The target was the bacterial ESAT-6-like protein EsxM: MASRFMTDPHAMRDMAGRFEVHAQTVEDEARRMWASAQNISGAGWSGQAEATSLDTMTQMNQAFRNIVNMLHGVRDGLVRDANNYEQQEQASQQILSS

The starting binder was a nanobody, numbered sequentially along its chain: QVQLVESGGGLVQAGGTLKLSCAASGSISSITSMAWYRQAPGKQRELVASITSRGGAIYADSVKGRFTISKDNAENTLYLRMNSLKPEDTAVYYCKANDMSVRGIYDYWGQGTQVTVSS

Predicted structure:
């Protein structure tokens, strides 16, 4: 159990930043793959093969969107947790110094 | 197709405040996240702040506590409020939008707006 991490807002925000970098990486790779697929489609696919490739690319795009959404969800949760801990720690500090 | 137009840059003295705007138009329904980047002369473009469609915000360490990213969904405008500006913040600031739809995956960039912070 990483209890120190769970009580350290700096570590939570650092981890959230790392998930943001991962999300950007996935977005970049998805964009590059989409560009490659468009080049293949333009290079001479016929009607049936082109229709199947577009369906496959649509499914891949949906999968990438799902991955990015999950990564964004983790980062957003870490930011919320860090904010909550800072607020709780600030309240405790005021009590102790009064 | 998505267009991004930045505004609000300028010359400001250290310690000052600026608010950058990035108006998004076009086919914007599939934008998943927006961000501000900056590029100082001779340096690589770097992330300043990012916001998802759900409103979660991430900041670079160098701007935490001084900059605030926000988005007005009704006006499709991304903002960066920059407080306590330092000469190190001098750069061209770019707006970026990530567009992920079942029909295509693209990123879009604005033309940039110059921010100059004098000492």
């Amino acid at each position: 159990m990483a209890s120190r991490f769970m009580t350290d807002p700096h570590a939570m925000r650092d981890m959230a930043g790392r998930f943001e970098v991962h999300a950007q990486t996935v977005e970049d790779e998805a964009r590059r793959m989409w560009a490659s697929a468009q080049n293949i489609s333009g290079a001479g696919w016929s009607g049936q093969a082109e229709a199947t490739s577009l369906d496959t690319m649509t499914q891949m795009n949906q999968a990438f969107r799902n991955i990015v959404n999950m990564l964004h969800g983790v980062r957003d949760g870490l930011v919320r947790d860090a904010n909550n801990y800072e607020q709780q720690e600030q309240a405790s500090q005021q009590i102790l110094s009064s | 197709q998505v267009q991004l137009v930045e505004s609000g840059g300028g010359l400001v003295q250290a310690g000052g405040t600026l608010k950058l705007s990035c108006a998004a138009s076009g086919s914007i329904s599939s934008i998943t996240s927006m961000a501000w980047y900056r590029q100082a002369p001779g340096k690589q473009r770097e992330l300043v702040a990012s916001i998802t469609s759900r409103g979660g915000a991430i900041y670079a360490d160098s701007v935490k506590g001084r900059f605030t990213i926000s988005k007005d969904n009704a006006e499709n405008t991304l903002y960066l409020r920059m407080n306590s500006l330092k000469p190190e913040d001098t750069a061209v600031y770019y707006c970026k939008a990530n567009d992920m739809s079942v029909r295509g995956i693209y990123d879009y960039w604005g033309q940039g707006t110059q921010v100059t912070v004098s000492s």

All structures and binding effects described here came from computation, not from measurement.

## Step 1: Positions 104 and 105

The binder was modified in CDR3 by changing glycine 104 to tyrosine and isoleucine 105 to glutamine, and its predicted affinity fell. Ile105 had packed against the target's Ala30, Arg31 and Asn61, while Gly104 only grazed Trp34 and Asn61. The variant could not be placed reliably, so its contacts were unknown. A polar glutamine may have packed less well, or the tyrosine may have crowded the loop.

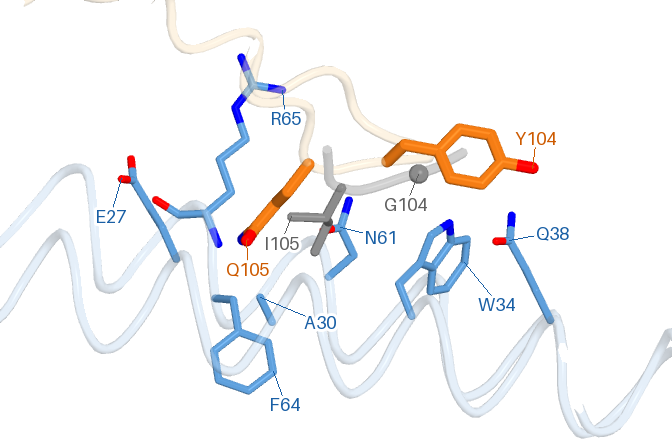
Isoleucine 105 to glutamine and glycine 104 to tyrosine near target Ala30, Trp34 and Asn61, with old side chains gray, new ones orange and target residues blue. Dashes in these pictures mark polar contacts in a single prediction; only those that persist from model to model count as bonds in the text.

## Step 2: Positions 33, 56, 98 and 102

With the starting design as the baseline, serine 33 to arginine, glycine 56 to arginine, asparagine 98 to phenylalanine and valine 102 to aspartate greatly raised predicted affinity.

In CDR1, Ser33 had hardly reached the target, whereas Arg33 lay against Gln24 and formed salt bridges with Glu27 and Asp28. In CDR2, Gly56 had offered a backbone hydrogen bond to target Arg75. Arg56 instead packed against Glu20, His72 and Arg75, hydrogen-bonded to His72 and paired with Asp76, despite the like charge of Arg75 nearby.

In CDR3, Phe98 kept the packing on target Glu27 but gave up asparagine's hydrogen bond. Asp102 traded valine's contacts with Thr58 and Asn61 for a salt bridge to Arg65. Elsewhere, the binder's Ser50 switched its hydrogen bonding from Glu20 and Arg75 to Gln24, Tyr37 lost its bond to Gln24, and Ile58 gained packing on Val21 and Gln24.

Better charge matching plausibly explained the gain, though no single replacement could be credited. All four were carried forward into the best design so far.

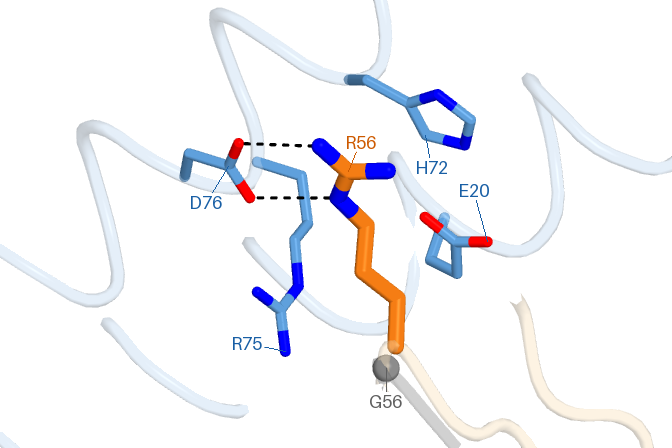
Glycine 56 to arginine beside target Glu20, His72, Arg75 and Asp76.

## Step 3: Positions 104 and 107

For glycine 104 to alanine with aspartate 107 to tyrosine, predicted affinity was sharply diminished relative to the best design so far. No dependable pose emerged. Asp107 had rested against target Arg31, where a negative charge was probably welcome. Gly104 made little contact, but even a methyl group can restrict a loop's backbone.

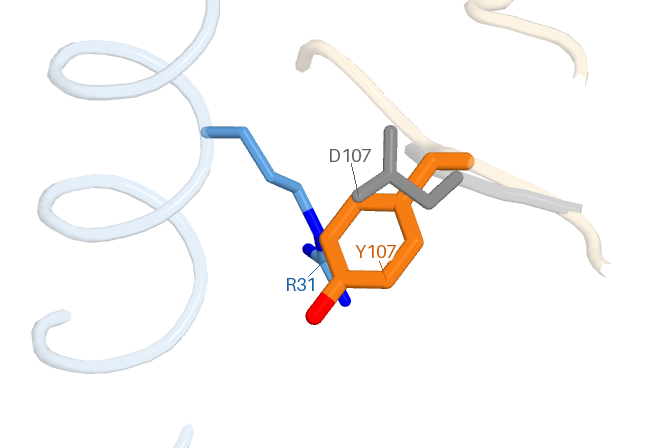
Aspartate 107 to tyrosine beside target Arg31.

## Step 4: Positions 52, 98, 101 and 105

Threonine 52 to histidine, phenylalanine 98 to valine, serine 101 to glycine and isoleucine 105 to proline were expected to lower affinity greatly, and left the binding arrangement uncertain. Ile105 had packed on target Ala30, Arg31, Trp34 and Asn61, with a backbone hydrogen bond to Arg31. Proline constrains the backbone and lacks an amide hydrogen, making it a plausible cause. However, Phe98's packing on Glu27, Ser101's backbone bond to Asn61 and the light contacts of CDR2's Thr52 were also at stake.

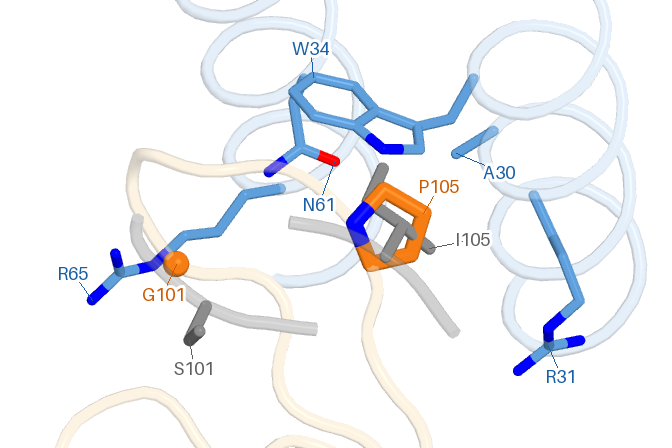
Isoleucine 105 to proline and serine 101 to glycine near target Arg31, Trp34, Asn61 and Arg65.

## Step 5: Positions 33, 50, 98 and 105

Following arginine 33 to glycine, serine 50 to leucine, phenylalanine 98 to leucine and isoleucine 105 to aspartate, the binder was predicted to bind far less tightly. The complex could not be modelled with confidence. Glycine could not supply the salt bridges to target Glu27 and Asp28, nor leucine the hydroxyl with which Ser50 could bond to Gln24. Position 98 also lost its ring, and aspartate put a charge where isoleucine had packed.

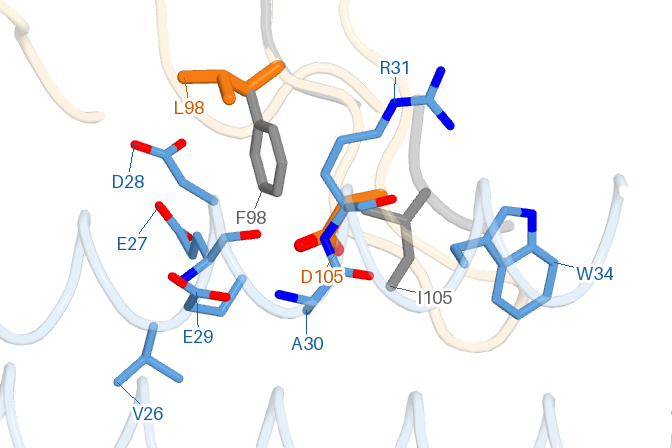
Isoleucine 105 to aspartate and phenylalanine 98 to leucine near target Glu27, Ala30, Arg31 and Trp34.

## Step 6: Positions 56 and 102

The binder received arginine 56 to lysine and aspartate 102 to serine, and its computed affinity dropped steeply. Its placement became unclear. Lysine kept the positive charge but lacked the broad guanidinium group, which may have let Arg56 engage target His72 and Asp76 together. Neutral serine could not preserve the salt bridge to Arg65.

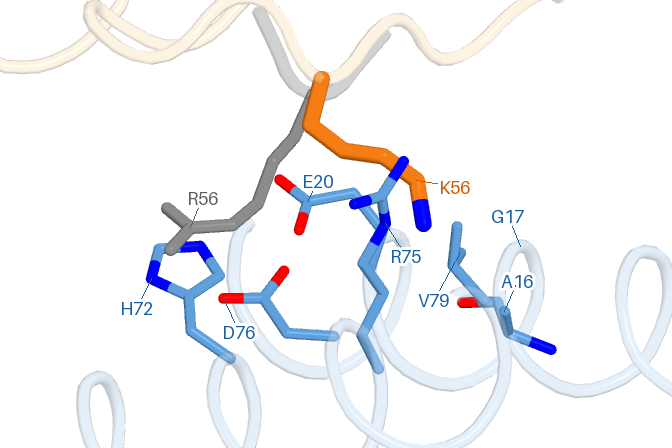
Arginine 56 to lysine near target Glu20, His72, Arg75 and Asp76.

## Step 7: Positions 58 and 98

Against the best design so far, isoleucine 58 to leucine and phenylalanine 98 to valine greatly lowered predicted affinity. Ile58, in CDR2, had fitted against target Glu20, Val21 and Gln24, and Phe98 against Glu27. Both replacements stayed hydrophobic, so shape or size may have mattered, though there was no trustworthy pose to inspect.

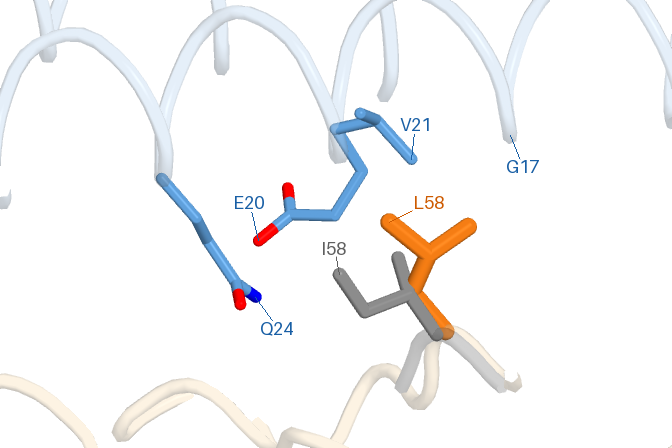
Isoleucine 58 to leucine beside target Glu20, Val21 and Gln24.

## Step 8: Positions 32, 101, 103 and 105

With threonine 32 to isoleucine, serine 101 to alanine, arginine 103 to glutamine and isoleucine 105 to lysine, modelled affinity was much reduced. No clear pose was found. Thr32 in CDR1 and Arg103 in CDR3 had only brushed the target, and Ser101 bonded through its backbone. Suspicion therefore fell on Lys105, which replaced a well-packed side chain with a positive charge, potentially near target Arg31.

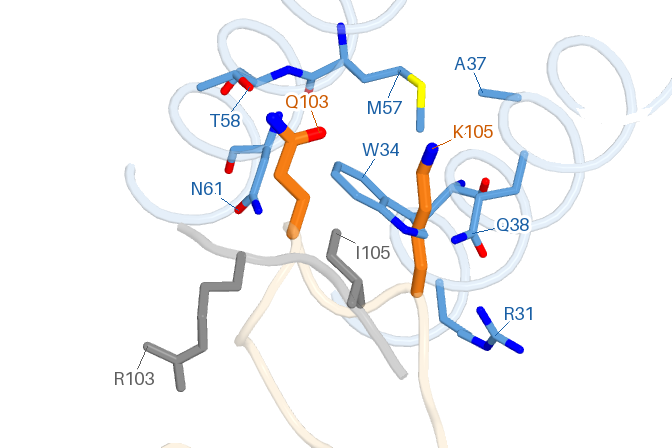
Isoleucine 105 to lysine and arginine 103 to glutamine near target Arg31, Trp34 and Asn61.

## Step 9: Positions 56 and 106

Arginine 56 to glycine and tyrosine 106 to phenylalanine were expected to weaken binding severely. The model settled on no reliable arrangement. Restoring the original glycine removed the side chain that reached target His72 and Asp76, while phenylalanine lacked the hydroxyl that probably linked CDR3's Tyr106 to Gln38. Either loss could have contributed.

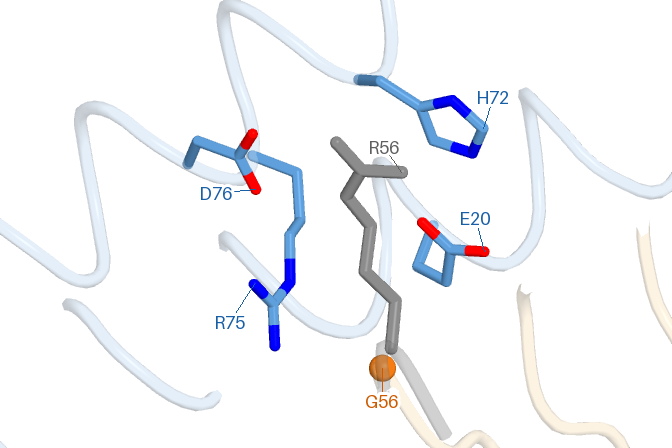
Arginine 56 to glycine beside target Glu20, His72, Arg75 and Asp76.

## Step 10: Positions 33 and 103

After arginine 33 to glutamine and arginine 103 to tyrosine, the binder was predicted to hold the target much more weakly, in an uncertain orientation. Glutamine can hydrogen-bond, but it could not reproduce Arg33's salt bridges with target Glu27 and Asp28. That seemed the likelier cause, since Arg103 had scarcely met Trp34.

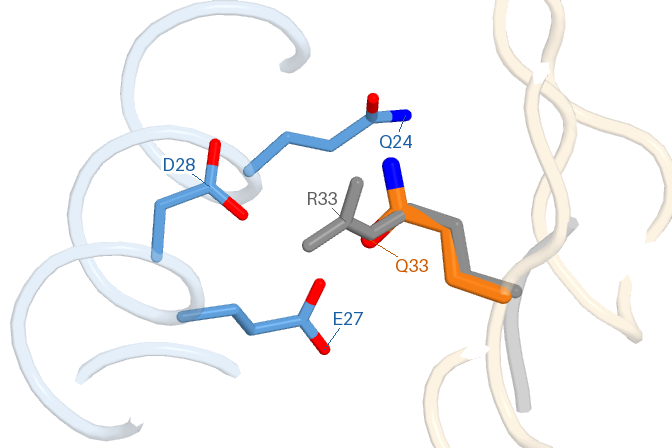
Arginine 33 to glutamine beside target Gln24, Glu27 and Asp28.

## Step 11: Positions 56 and 106

The binder was altered by arginine 56 to tryptophan and tyrosine 106 to lysine, and its predicted affinity fell a long way. The new contacts could not be established. Tryptophan offered packing surface but no charge for target Asp76. Flexible lysine may also have been a poor substitute for the ring that held Tyr106's hydroxyl toward Gln38.

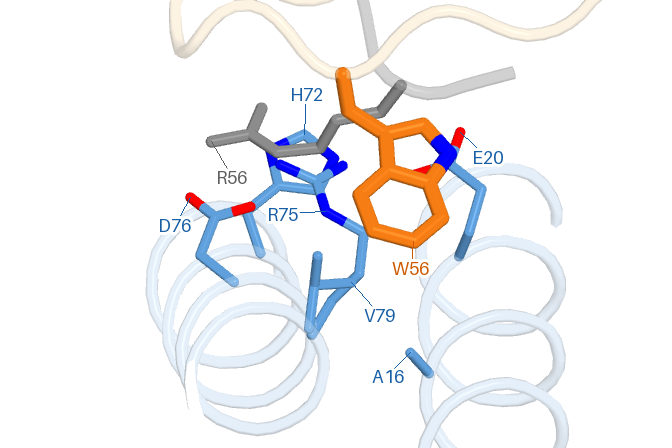
Arginine 56 to tryptophan near target Glu20, His72, Arg75 and Asp76.

## Step 12: Positions 33, 58, 105 and 107

Relative to the best design so far, arginine 33 to glutamine, isoleucine 58 to glycine, isoleucine 105 to asparagine and aspartate 107 to alanine cut computed affinity heavily. No convincing pose remained. The replacements removed the charge facing target Glu27 and Asp28, the side chain against Val21, the hydrophobic surface beside Trp34 and the acid near Arg31. Their separate costs could not be told apart.

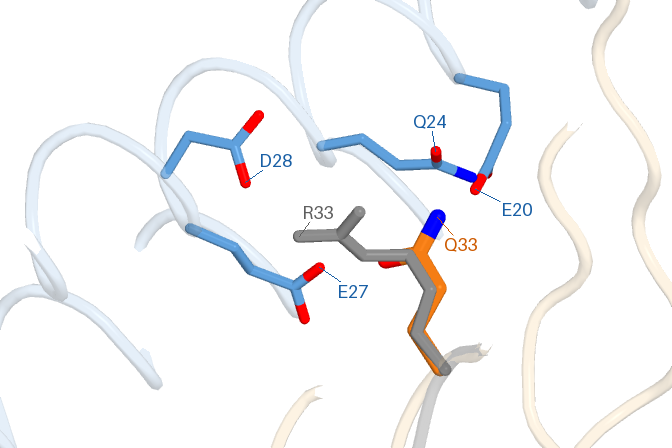
Arginine 33 to glutamine near target Glu20, Gln24, Glu27 and Asp28.

## Step 13: Positions 58 and 98

For isoleucine 58 to leucine with phenylalanine 98 to asparagine, predicted affinity was far below that of the best design so far. The pose was again unresolved. Asparagine had hydrogen-bonded to target Glu27 in the starting design, but might have fitted differently once Arg33 shared that partner. Alternatively, leucine's branching, common to this step and step 7, may have disturbed the packing on Val21.

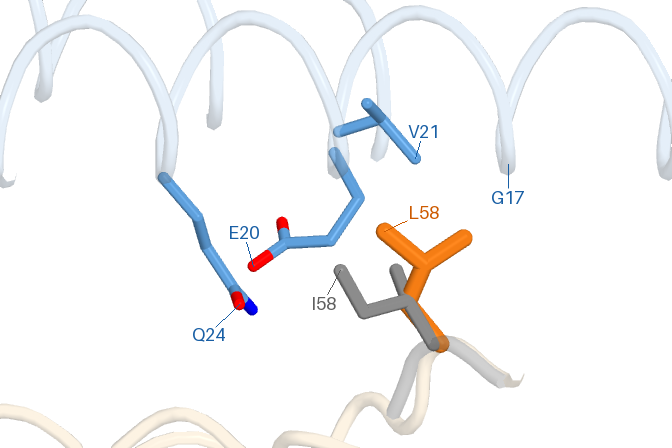
Isoleucine 58 to leucine near target Gly17, Glu20, Val21 and Gln24.

## Step 14: Positions 52, 58, 104 and 106

Threonine 52 to serine, isoleucine 58 to leucine, glycine 104 to tryptophan and tyrosine 106 to glutamine were expected to reduce affinity drastically, and gave no credible pose. Thr52 had contributed little contact, but the packing on target Val21 and the hydrogen bond to Gln38 were both at risk. Tyrosine, alanine and tryptophan at binder position 104 had now all accompanied predicted losses, suggesting, without isolating it, a preference for glycine.

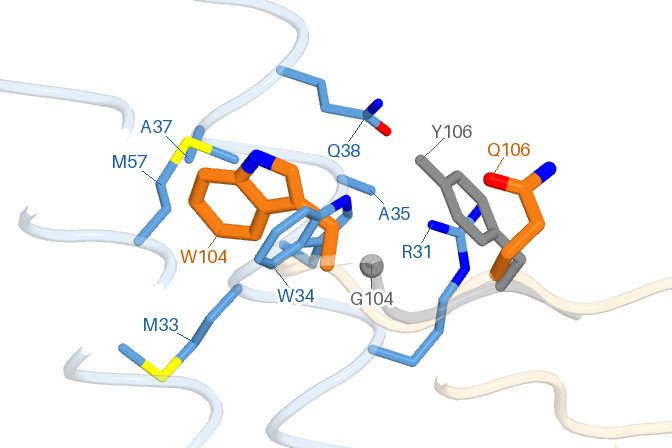
Glycine 104 to tryptophan and tyrosine 106 to glutamine near target Arg31, Trp34 and Gln38.

## Step 15: Positions 106 and 107

Following tyrosine 106 to leucine and aspartate 107 to asparagine, the binder was predicted to bind much less tightly. Its position on the target was doubtful. Leucine's side chain could not hydrogen-bond to target Gln38. Asparagine kept aspartate's shape but not its charge, perhaps weakening the attraction to Arg31.

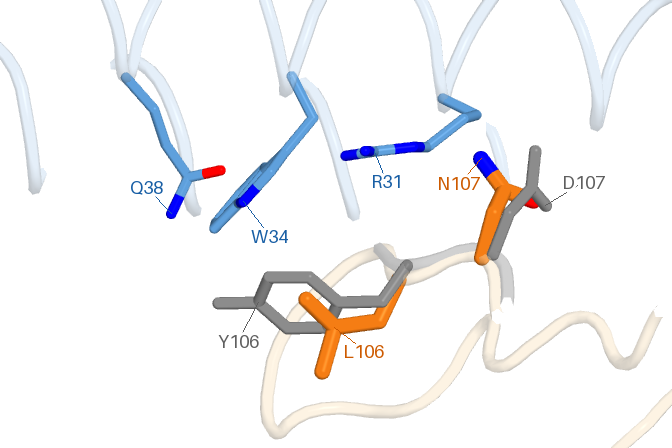
Aspartate 107 to asparagine and tyrosine 106 to leucine near target Arg31, Trp34 and Gln38.

## Step 16: Positions 33 and 101

The binder was changed by arginine 33 to glutamine and serine 101 to aspartate, and its modelled affinity declined sharply. No firm pose was obtained. As in steps 10 and 12, glutamine removed the charge that paired with target Glu27 and Asp28. Aspartate could in principle have kept the backbone bond to Asn61, but its own effect was unknown.

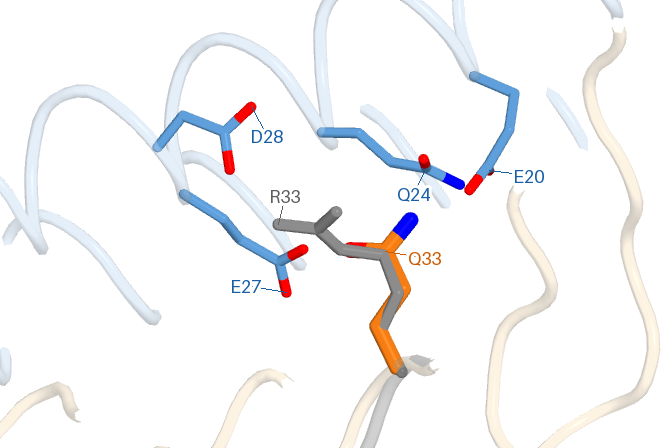
Arginine 33 to glutamine near target Glu20, Gln24, Glu27 and Asp28.

## Step 17: Positions 57 and 101

With the best design so far as the baseline, alanine 57 to threonine and serine 101 to glycine raised predicted affinity. In CDR2, Ala57 had made no steady contact, and Thr57 only skimmed target Glu20. Gly101 kept the backbone hydrogen bond to Asn61 and added one to Arg65, perhaps because glycine let the loop bend more freely. The same replacement had appeared in step 4, so its companions there probably caused that loss. Neither replacement was tested alone, and both were kept.

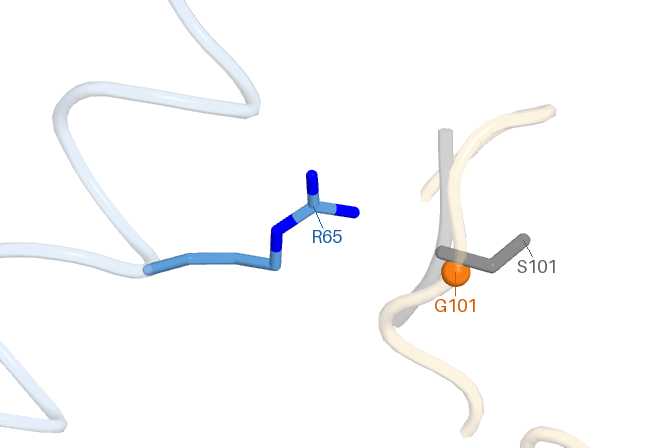
Serine 101 to glycine beside target Arg65.

## What the predictions favored

The step 17 design was the best overall, predicted to bind far better than the start, with a moderately confident interface: QVQLVESGGGLVQAGGTLKLSCAASGSISSITRMAWYRQAPGKQRELVASITSRGRTIYADSVKGRFTISKDNAENTLYLRMNSLKPEDTAVYYCKAFDMGDRGIYDYWGQGTQVTVSS

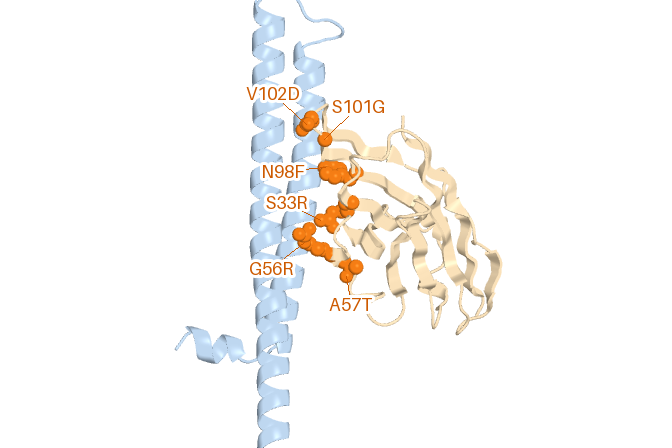
The final complex, with the target pale blue, the binder pale orange and side chains differing from the start as orange spheres.

The predictions favored complementary charges along the target's helices. Binder Arg33, in the final model, formed salt bridges with target Glu20 and Glu27, while Lys96 paired with Asp28. Arg56 engaged target His72 and Asp76, Asp102 paired with Arg65, and Asp107 lay against Arg31.

Around these, the models favored closely fitting hydrophobic side chains: binder Ile58 at target Val21, Phe98 at Glu27, Met100 at Phe64 and Arg65, and Ile105 at Ala30, Arg31, Trp34 and Asn61. Binder Tyr37 and Ser50 supplied hydrogen bonds to target Gln24, and glycine suited position 101, where the backbone did the bonding.

The predictions argued against replacing Arg33 or Arg56, neutralizing Asp102 or Asp107, reshaping Ile58 or Phe98, enlarging Gly104, or putting proline or a polar side chain at 105. Replacing Tyr106 also accompanied losses, although its bond to target Gln38 was absent from the final model. Because every step combined replacements, these preferences remained inferences.